Interviewer: The target is a UBN2_3 domain-containing protein from rosids, possibly just one domain of it: MSSKSVTTIDFNDTLYLHPSDTPGVNLVNEQLIGNENYGVWSRSMLIALRAKNKIGFIDDYCKKPVVGSPFLDQWERYNAIVLSWIMNTVSKELFSGIVYATNAQHVWKDLKERFDKVNGSRIF

The starting binder is a nanobody, numbered sequentially along its chain: QVQLVESGGGLVQAGGSLRLSCAASGSISSIFTMGWYRQAPGKQRELVAAINTNGLTVYADSVKGRFTLSRDNAKNTVYLQMNSLKPEDTAVYYCNVLSDRRYWGQGTQVTVSS

Folding the sequences together gives this model.
Amino acid sequence: MSSKSVTTIDFNDTLYLHPSDTPGVNLVNEQLIGNENYGVWSRSMLIALRAKNKIGFIDDYCKKPVVGSPFLDQWERYNAIVLSWIMNTVSKELFSGIVYATNAQHVWKDLKERFDKVNGSRIF
Amino acid sequence: QVQLVESGGGLVQAGGSLRLSCAASGSISSIFTMGWYRQAPGKQRELVAAINTNGLTVYADSVKGRFTLSRDNAKNTVYLQMNSLKPEDTAVYYCNVLSDRRYWGQGTQVTVSS
């Protein structure tokens, strides 16, 4: 087996093949269709993401590292996994709008801005 | 790591057909979406069609009814059947795969004459 002559031990190779982190998994029972089920969908997704220790890829904490950073490859892998989980949990209509996305936090924020809200408190 | 092998491009007369294929190899168990984008000279790259692991498929409006995307999960291969081709379909077609990161193919030229 090849040993990488890097300056640090690469623990990412041992972790990213975990079955529980399989990118194609549906994390929630019901797909997001709009603001009518956003509350249930987002709560279920947050519970699942927290259990998988990936919440940082949908909040402001785990930002994309700069080009050249030693953490960029790991970020790319986890970002792609979280992105695929979101894509598997939305309706076909919503999937069409996010299939181009490259950043899971941006997709999460977009879905929240579009569907997370108290319609009864809109200003007329 | 994922490597993409594209094939099937070429020159065809308007009204003709082509079938593009893109085979992904490497860490195959991690492939989530596969699809095709195209870029005509001087234009931005645009989605043509994409399919996720569950078979959900989306198409650009300009190709609906003429193009059909299919996926062979056993071979990790996506096919784009392009029928009723028009000169405006002329572009470089790029395979795209979302896996541990987003991968792009080298591109294959499709030219529709007439």
């Amino acid at each position: 087996m090849s040993s990488k002559s890097v300056t640090t031990i690469d623990f990412n190779d041992t972790l990213y093949l975990h079955p529980s982190d399989t990118p194609g998994v549906n994390l929630v029972n019901e797909q997001l269709i709009g603001n009518e089920n956003y509350g249930v969908w987002s709560r279920s997704m947050l519970i699942a993401l927290r259990a998988k220790n990936k919440i940082g890829f949908i909040d402001d904490y785990c930002k994309k590292p700069v080009v050249g950073s030693p953490f960029l490859d790991q970020w790319e892998r986890y970002n792609a996994i979280v992105l695929s989980w979101i894509m598997n949990t939305v309706s076909k209509e919503l999937f069409s709008g996010i299939v181009y996305a490259t950043n899971a936090q941006h997709v999460w924020k977009d879905l929240k801005e579009r569907f997370d809200k108290v319609n009864g408190s809109r200003i007329f | 790591q994922v490597q993409l092998v594209e094939s099937g491009g070429g020159l065809v007369q308007a009204g003709g057909s082509l079938r593009l294929s893109c085979a992904a190899s490497g860490s195959i168990s991690s492939i989530f979406t596969m699809g095709w984008y195209r870029q005509a000279p001087g234009k931005q790259r645009e989605l043509v069609a994409a399919i996720n692991t569950n078979g959900l498929t989306v198409y650009a409006d300009s190709v609906k009814g003429r193009f059909t995307l299919s996926r062979d999960n056993a071979k990790n291969t996506v096919y784009l059947q392009m029928n009723s081709l028009k000169p405006e379909d002329t572009a470089v077609y790029y395979c795209n795969v979302l896996s541990d990161r987003r991968y792009w193919g080298q591109g294959t030229q499709v030219t529709v004459s007439s």

Designer: All the structures and binding effects here come from computation, not measurement.

Interviewer: If you try L56->F in the binder's CDR2 with D100->T in CDR3, what outcome do you anticipate?

Designer: A predicted decline. Neither this variant nor the starting design settles reliably on the target, so contacts can't explain it. The start remains the template, the best design so far, on which each step builds.

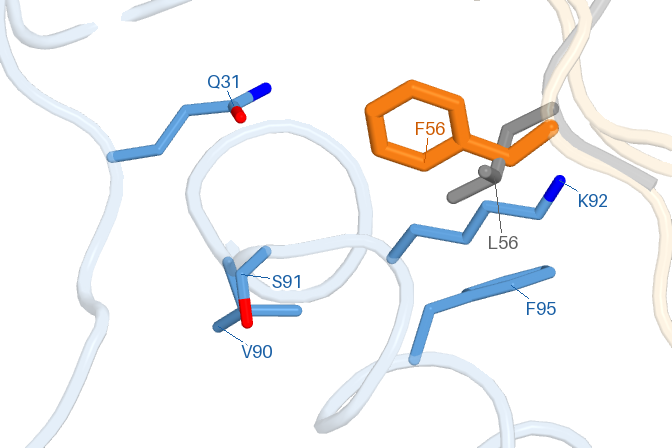
Binder L56->F near target Q31, K92 and F95, with the old side chain gray, the new one orange and target residues blue. The close-ups each come from a single predicted structure, whose polar contacts are dashed; only those that persist from model to model count as bonds in the text.

Interviewer: Is the binder improved by N54->T in CDR2 with D100->N?

Designer: It appears not; predicted binding worsens. One replacement swaps an amide for a branched hydroxyl side chain and the other removes a negative charge. With the placement still uncertain, I can't blame either.

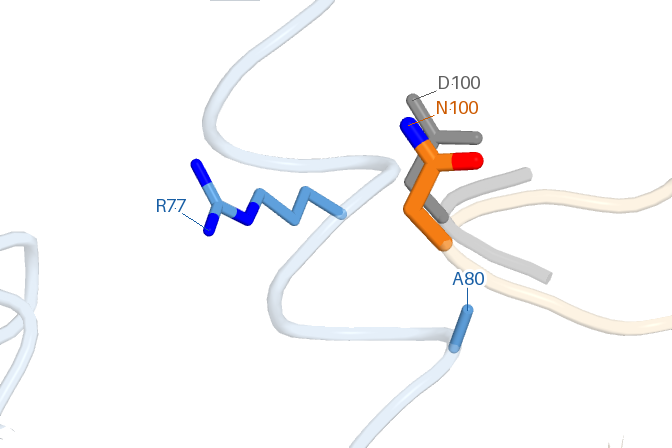
Binder D100->N with target R77 and A80.

Interviewer: Would L98->F, in CDR3, be preferred over the template?

Designer: No, the template is predicted to bind better. A rigid ring may fit less easily than leucine, though there are no dependable contacts to confirm that.

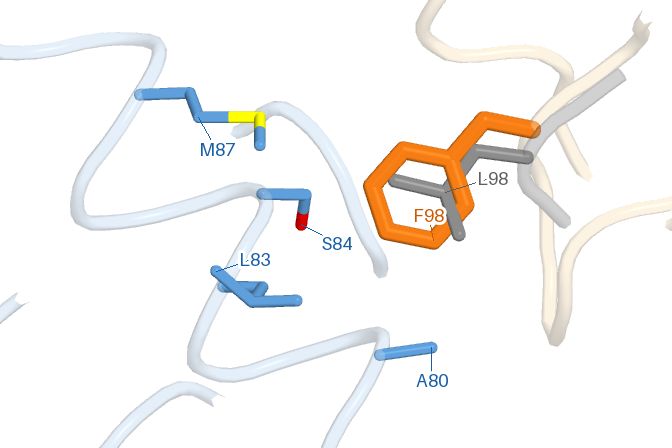
Binder L98->F with target A80, L83, S84 and M87.

Interviewer: Would you keep or drop S30->I in CDR1 with N54->T?

Designer: Drop it; modelled binding suffers. Both pairs containing N54->T lose ground, which casts suspicion on it, but it isn't tested alone and the binding geometry is unresolved.

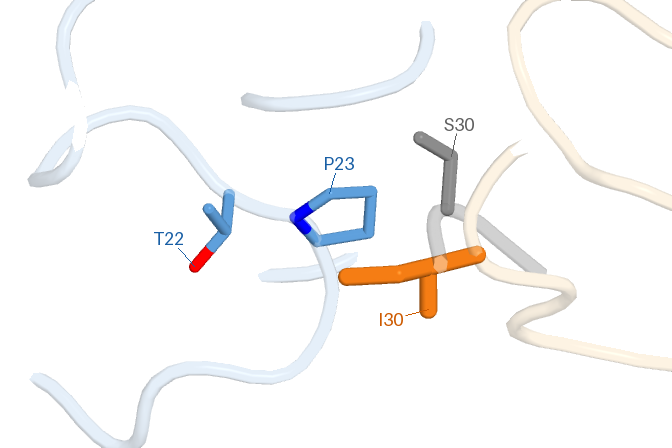
Binder S30->I with target T22 and P23.

Interviewer: Does S99->T, in CDR3, hurt binding?

Designer: No, predicted binding is essentially unchanged. Threonine keeps the hydroxyl and adds just a methyl group. The binder still finds no clear position, and the template stays.

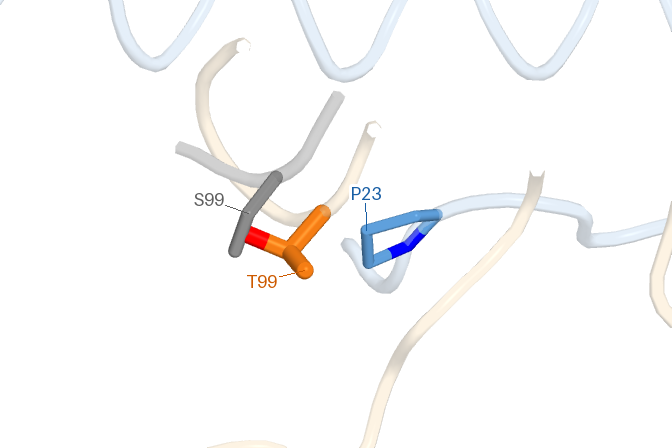
Binder S99->T with target P23.

Interviewer: What do you anticipate from S27->P in CDR1 with D100->A?

Designer: A decline in computed binding. Proline restricts the backbone and alanine removes a charge. All three variants that replace binder D100 fare worse, but each has a second replacement, and none gives trustworthy contacts.

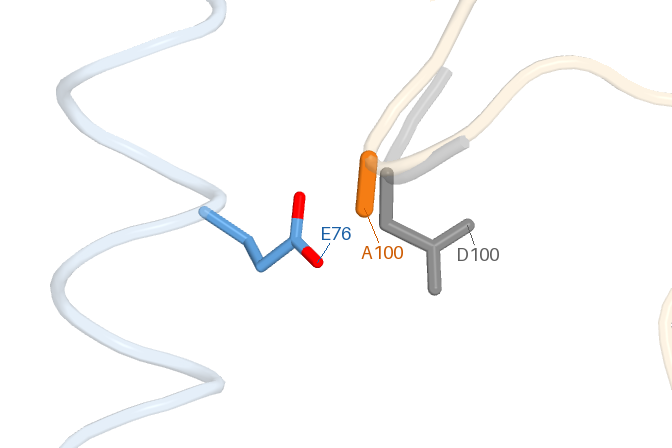
Binder D100->A with target E76, the old binder laid onto the new pose.

Interviewer: Is the binder improved by T33->N, in CDR1?

Designer: It appears not; binding is predicted to weaken. Asparagine is more polar and lacks threonine's methyl group, which could matter against a greasy surface. Without a settled complex, that is a guess.

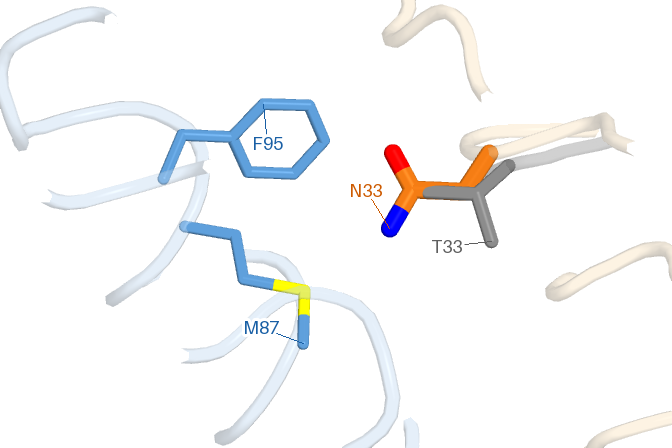
Binder T33->N with target M87 and F95.

Interviewer: Would R101->K, in CDR3, be preferred over the template?

Designer: No; neither is predicted to bind better. The positive charge is conserved, and neither version docks convincingly.

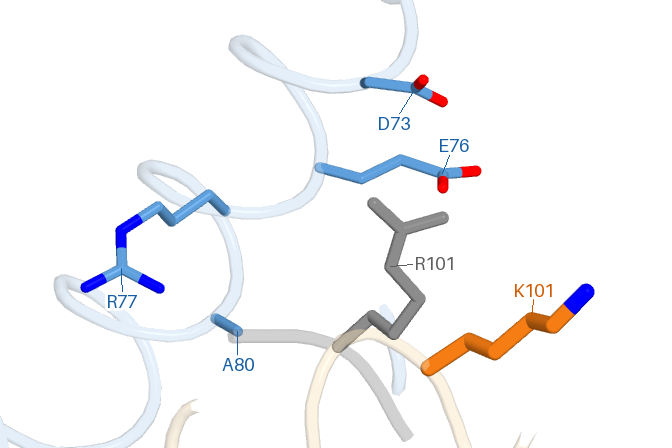
Binder R101->K with target D73, E76, R77 and A80.

Interviewer: Keep or drop L98->Y?

Designer: Drop it; predicted binding suffers. Again there are no reliable contacts, but both aromatic replacements lose to leucine, suggesting that this position prefers a smaller aliphatic side chain.

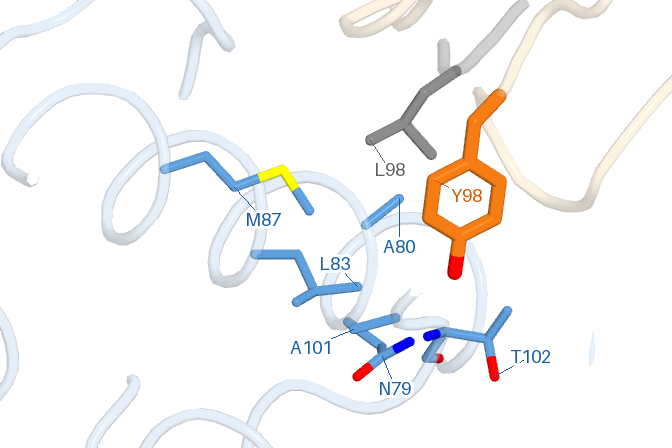
Binder L98->Y with target A80, L83, M87 and A101.

Interviewer: Does S27->Q with T33->D hurt binding?

Designer: Yes, the prediction is that it hurts. Aspartate, like asparagine, makes binder position 33 more polar, so the two losses may share a cause. The second replacement and the uncertain docking leave that open.

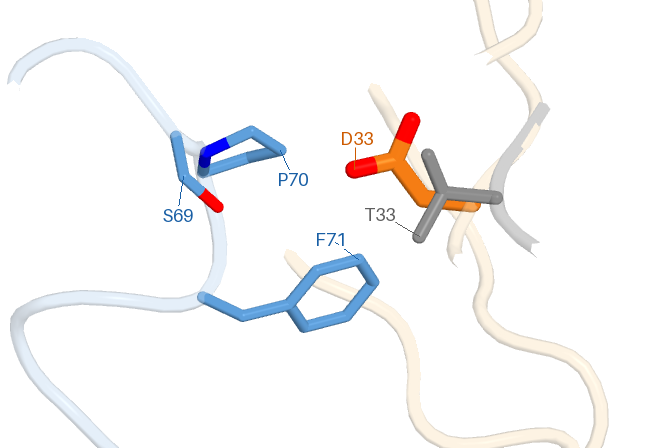
Binder T33->D with target S69, P70 and F71, the old binder laid onto the new pose.

Interviewer: If you try F32->A in CDR1, what do you anticipate?

Designer: A predicted improvement. The binder now takes up a credible position, with its A32 resting against target P23 and S84. I infer that the phenyl ring is too bulky to sit between that loop and helix, whereas a methyl lets the surfaces meet. This becomes the template.

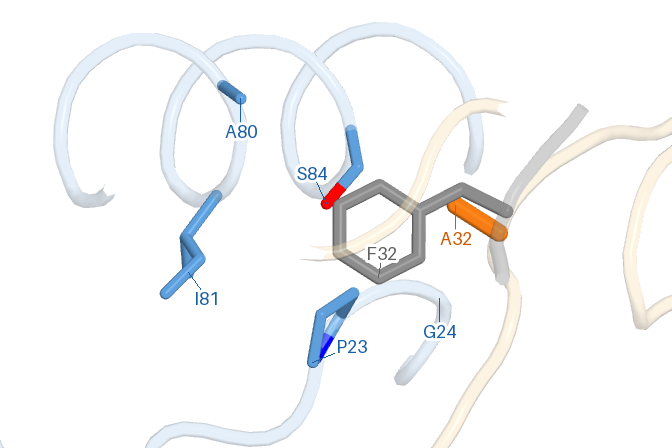
Binder F32->A with target P23, G24, A80, I81 and S84.

Interviewer: Is that binder improved by N54->M with R101->K?

Designer: It appears not; predicted binding worsens sharply. In the template, binder N54 hydrogen-bonds to target N26. Binder R101 forms a salt bridge with target D73 and lies against target R77, despite their like charges. The variant loses its defined placement altogether. Methionine can't replace the amide's hydrogen bonding, so I suspect it more, although lysine's earlier neutral result comes from a poorly placed binder.

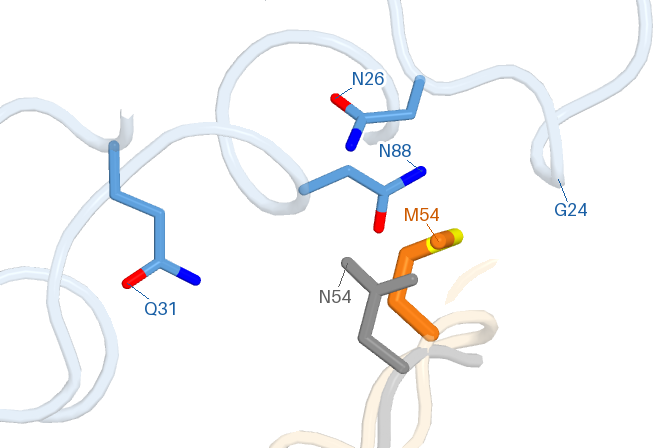
Binder N54->M with target G24, N26, Q31 and N88.

Interviewer: Would S99->A be preferred over the template?

Designer: No; they come out about level in predicted binding. Serine and alanine both only graze target P23, A80 and I81, so the hydroxyl seems dispensable. Binder A50 gains contact with target F95, without evident benefit. The template stays.

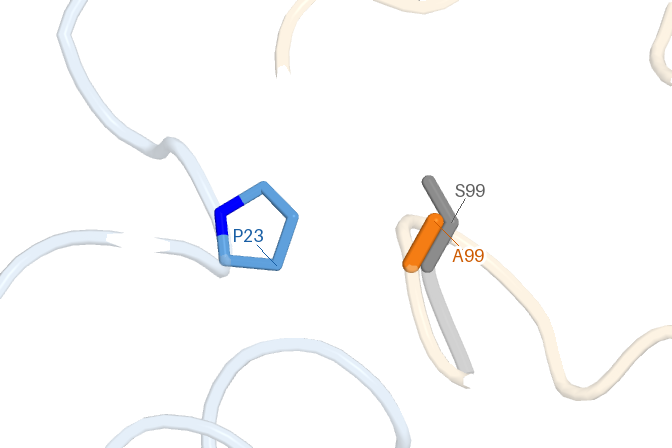
Binder S99->A with target P23.

Interviewer: Keep or drop L56->I with R101->V?

Designer: Drop it; modelled binding suffers. In the template, binder L56 lies against target S91, K92 and F95, and binder R101 has its salt bridge. The variant has no dependable placement. Isoleucine's branching near the backbone may spoil the fit, or losing the charge may matter here; the pair can't tell us which.

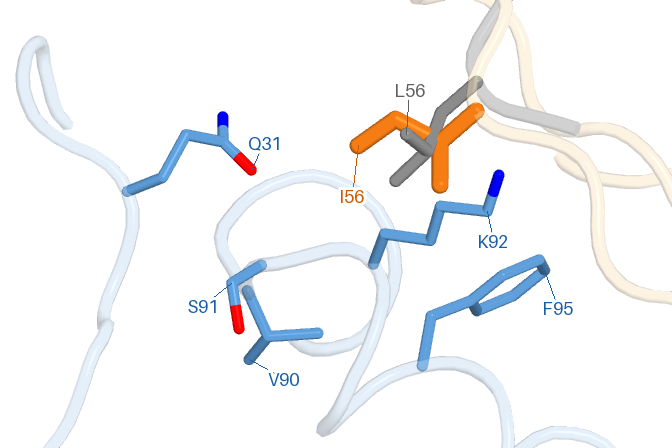
Binder L56->I with target S91, K92 and F95.

Interviewer: Does S30->G with S99->Y hurt binding?

Designer: No, it is predicted to help, and both enter the template. Binder S30 only brushes target T22 and P23, while G30 makes backbone hydrogen bonds with target T22 and G24. Glycine's flexibility may let the loops draw together. Binder Y99 leans on target P23, as aromatic rings often do with proline.

Elsewhere, binder S29 gains a hydrogen bond to target T22, and binder A50 and D100 meet target F95 and R77, respectively. Binder T53 loses its hydrogen bond to the backbone of target G24.

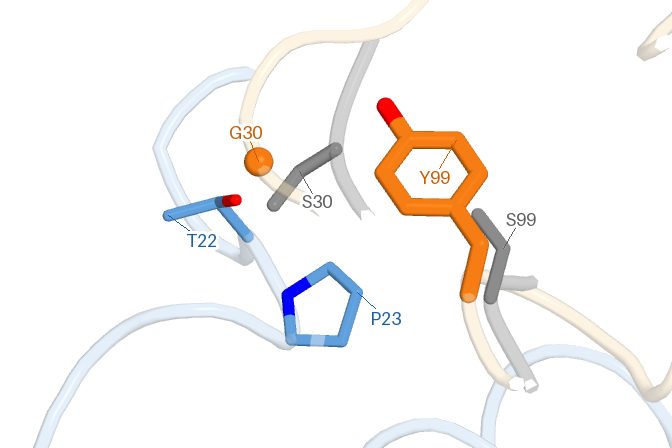
Binder S99->Y and S30->G with target T22 and P23.

Interviewer: What do you anticipate from the reversal Y99->S?

Designer: Essentially no predicted change. Serine gives up the ring's contact with target P23 and only skims the surface. Binder T53 regains its bond to target G24, while binder S29, G30 and N54 lose bonds to target T22, G24 and N88, respectively. Since the advantage survives without tyrosine, S30->G probably supplies most of it, though not through any one indispensable bond. The template keeps Y99.

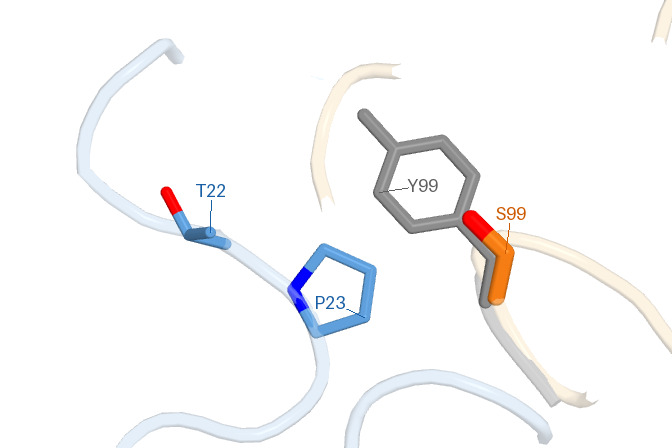
Binder Y99->S with target T22 and P23.

Interviewer: Is the binder improved by T53->N with V58->K, both in CDR2?

Designer: It appears not; predicted binding falls steeply. Binder T53 sits against target G24 and hydrogen-bonds to target N88, while binder V58 covers target F95 and S96. The variant no longer docks convincingly. Lysine brings a charge to a hydrophobic contact near target K92, and asparagine may not reproduce threonine's fit. Either could be responsible.

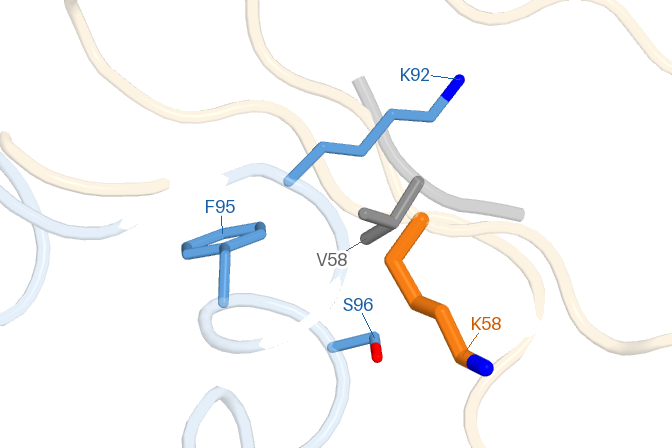
Binder V58->K with target K92, F95 and S96.

Interviewer: Would T57->I in CDR2 with R101->G be preferred over the template?

Designer: Yes, it is predicted to bind better, and it becomes the template. Binder residue 57 only brushes target K92, before and after. Binder R101 by now has no salt bridge and just grazes target D73 and A80; glycine retains only the slight contact with A80.

Binder N52 gains a hydrogen bond to the backbone of target M87, while binder S29, G30 and A32 lose interactions with target T22, G24 and P23, respectively. These contacts don't clearly explain the gain. Glycine may let CDR3 relax, but neither replacement is isolated.

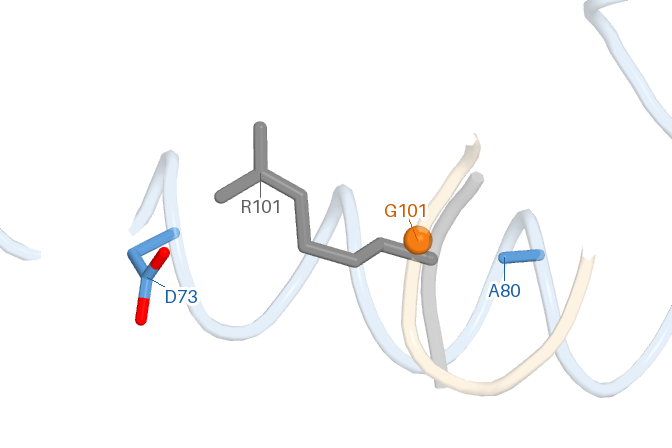
Binder R101->G with target D73 and A80.

Interviewer: Keep or drop T53->S with L56->N?

Designer: Drop it; predicted binding suffers. Serine at binder 53 loses the snug contact with target G24 and the hydrogen bond to target N88, perhaps because threonine's methyl helps position the hydroxyl. Binder N56 rests on target K92, where leucine lightly touches a wider patch including F95.

Binder A50, V58 and R102 also lose packing against target F95, K92 and Y100, respectively. New contacts from binder L47 to target Y100 and binder L98 to target L83 apparently don't compensate.

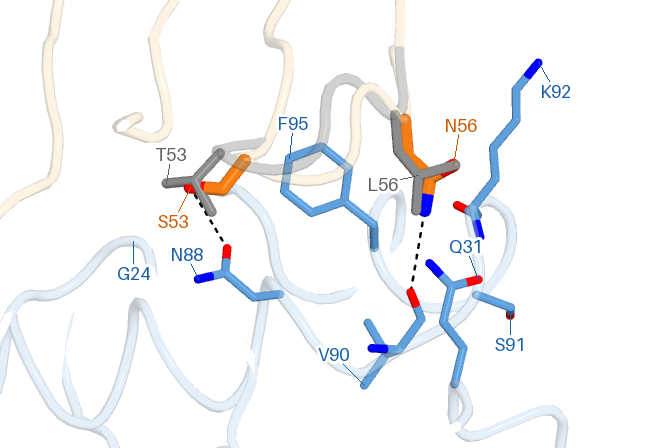
Binder L56->N and T53->S with target G24, N88, K92 and F95.

Interviewer: Which design comes out best overall?

Designer: The one carrying S30->G, F32->A, T57->I, S99->Y and R101->G. It is predicted to bind far better than the start, with moderate confidence in the interface. Its sequence is: QVQLVESGGGLVQAGGSLRLSCAASGSISGIATMGWYRQAPGKQRELVAAINTNGLIVYADSVKGRFTLSRDNAKNTVYLQMNSLKPEDTAVYYCNVLYDGRYWGQGTQVTVSS

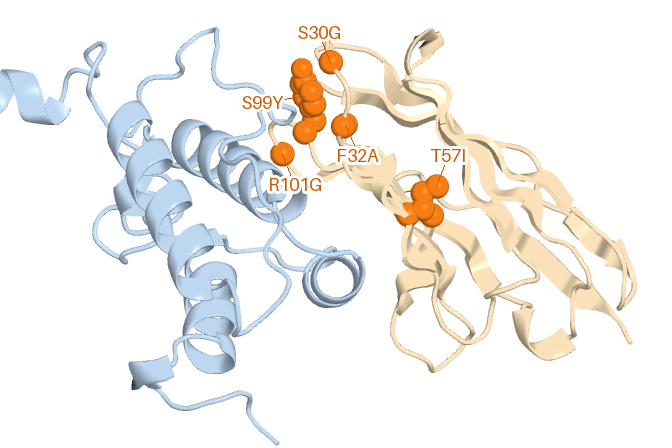
The whole final complex, target pale blue and binder pale orange, with side chains that differ from the start as orange spheres.

Interviewer: What does this target want from a binder?

Designer: The predictions favor compact side chains around target F95, supplied by binder T33, A50, N52 and V58. Next to those they favor short hydrogen-bonding groups: binder N52 reaches the backbone of target M87, T53 bonds to target N88, and N54 to target N26 and the N88 backbone.

They favor leucine at binder 98, against target A80 and M87. Target Y100 is met by binder R102 and the framework's Y37 and W104, with binder L47 against target V99. Binder R102 also hydrogen-bonds to the backbone of target V99 and A101. None of those four binder residues is varied, so their importance is inferred from the model alone.

Near the target's P23 loop, the predictions favor small residues, alanine at binder 32 and probably glycine at 30, while binder 99 tolerates small or aromatic ones. They disfavor phenylalanine at binder 32, aromatics at 98 and greater polarity at 33. Replacing binder T53, N54, L56, V58 or D100 also looks risky, although that evidence comes entirely from paired replacements.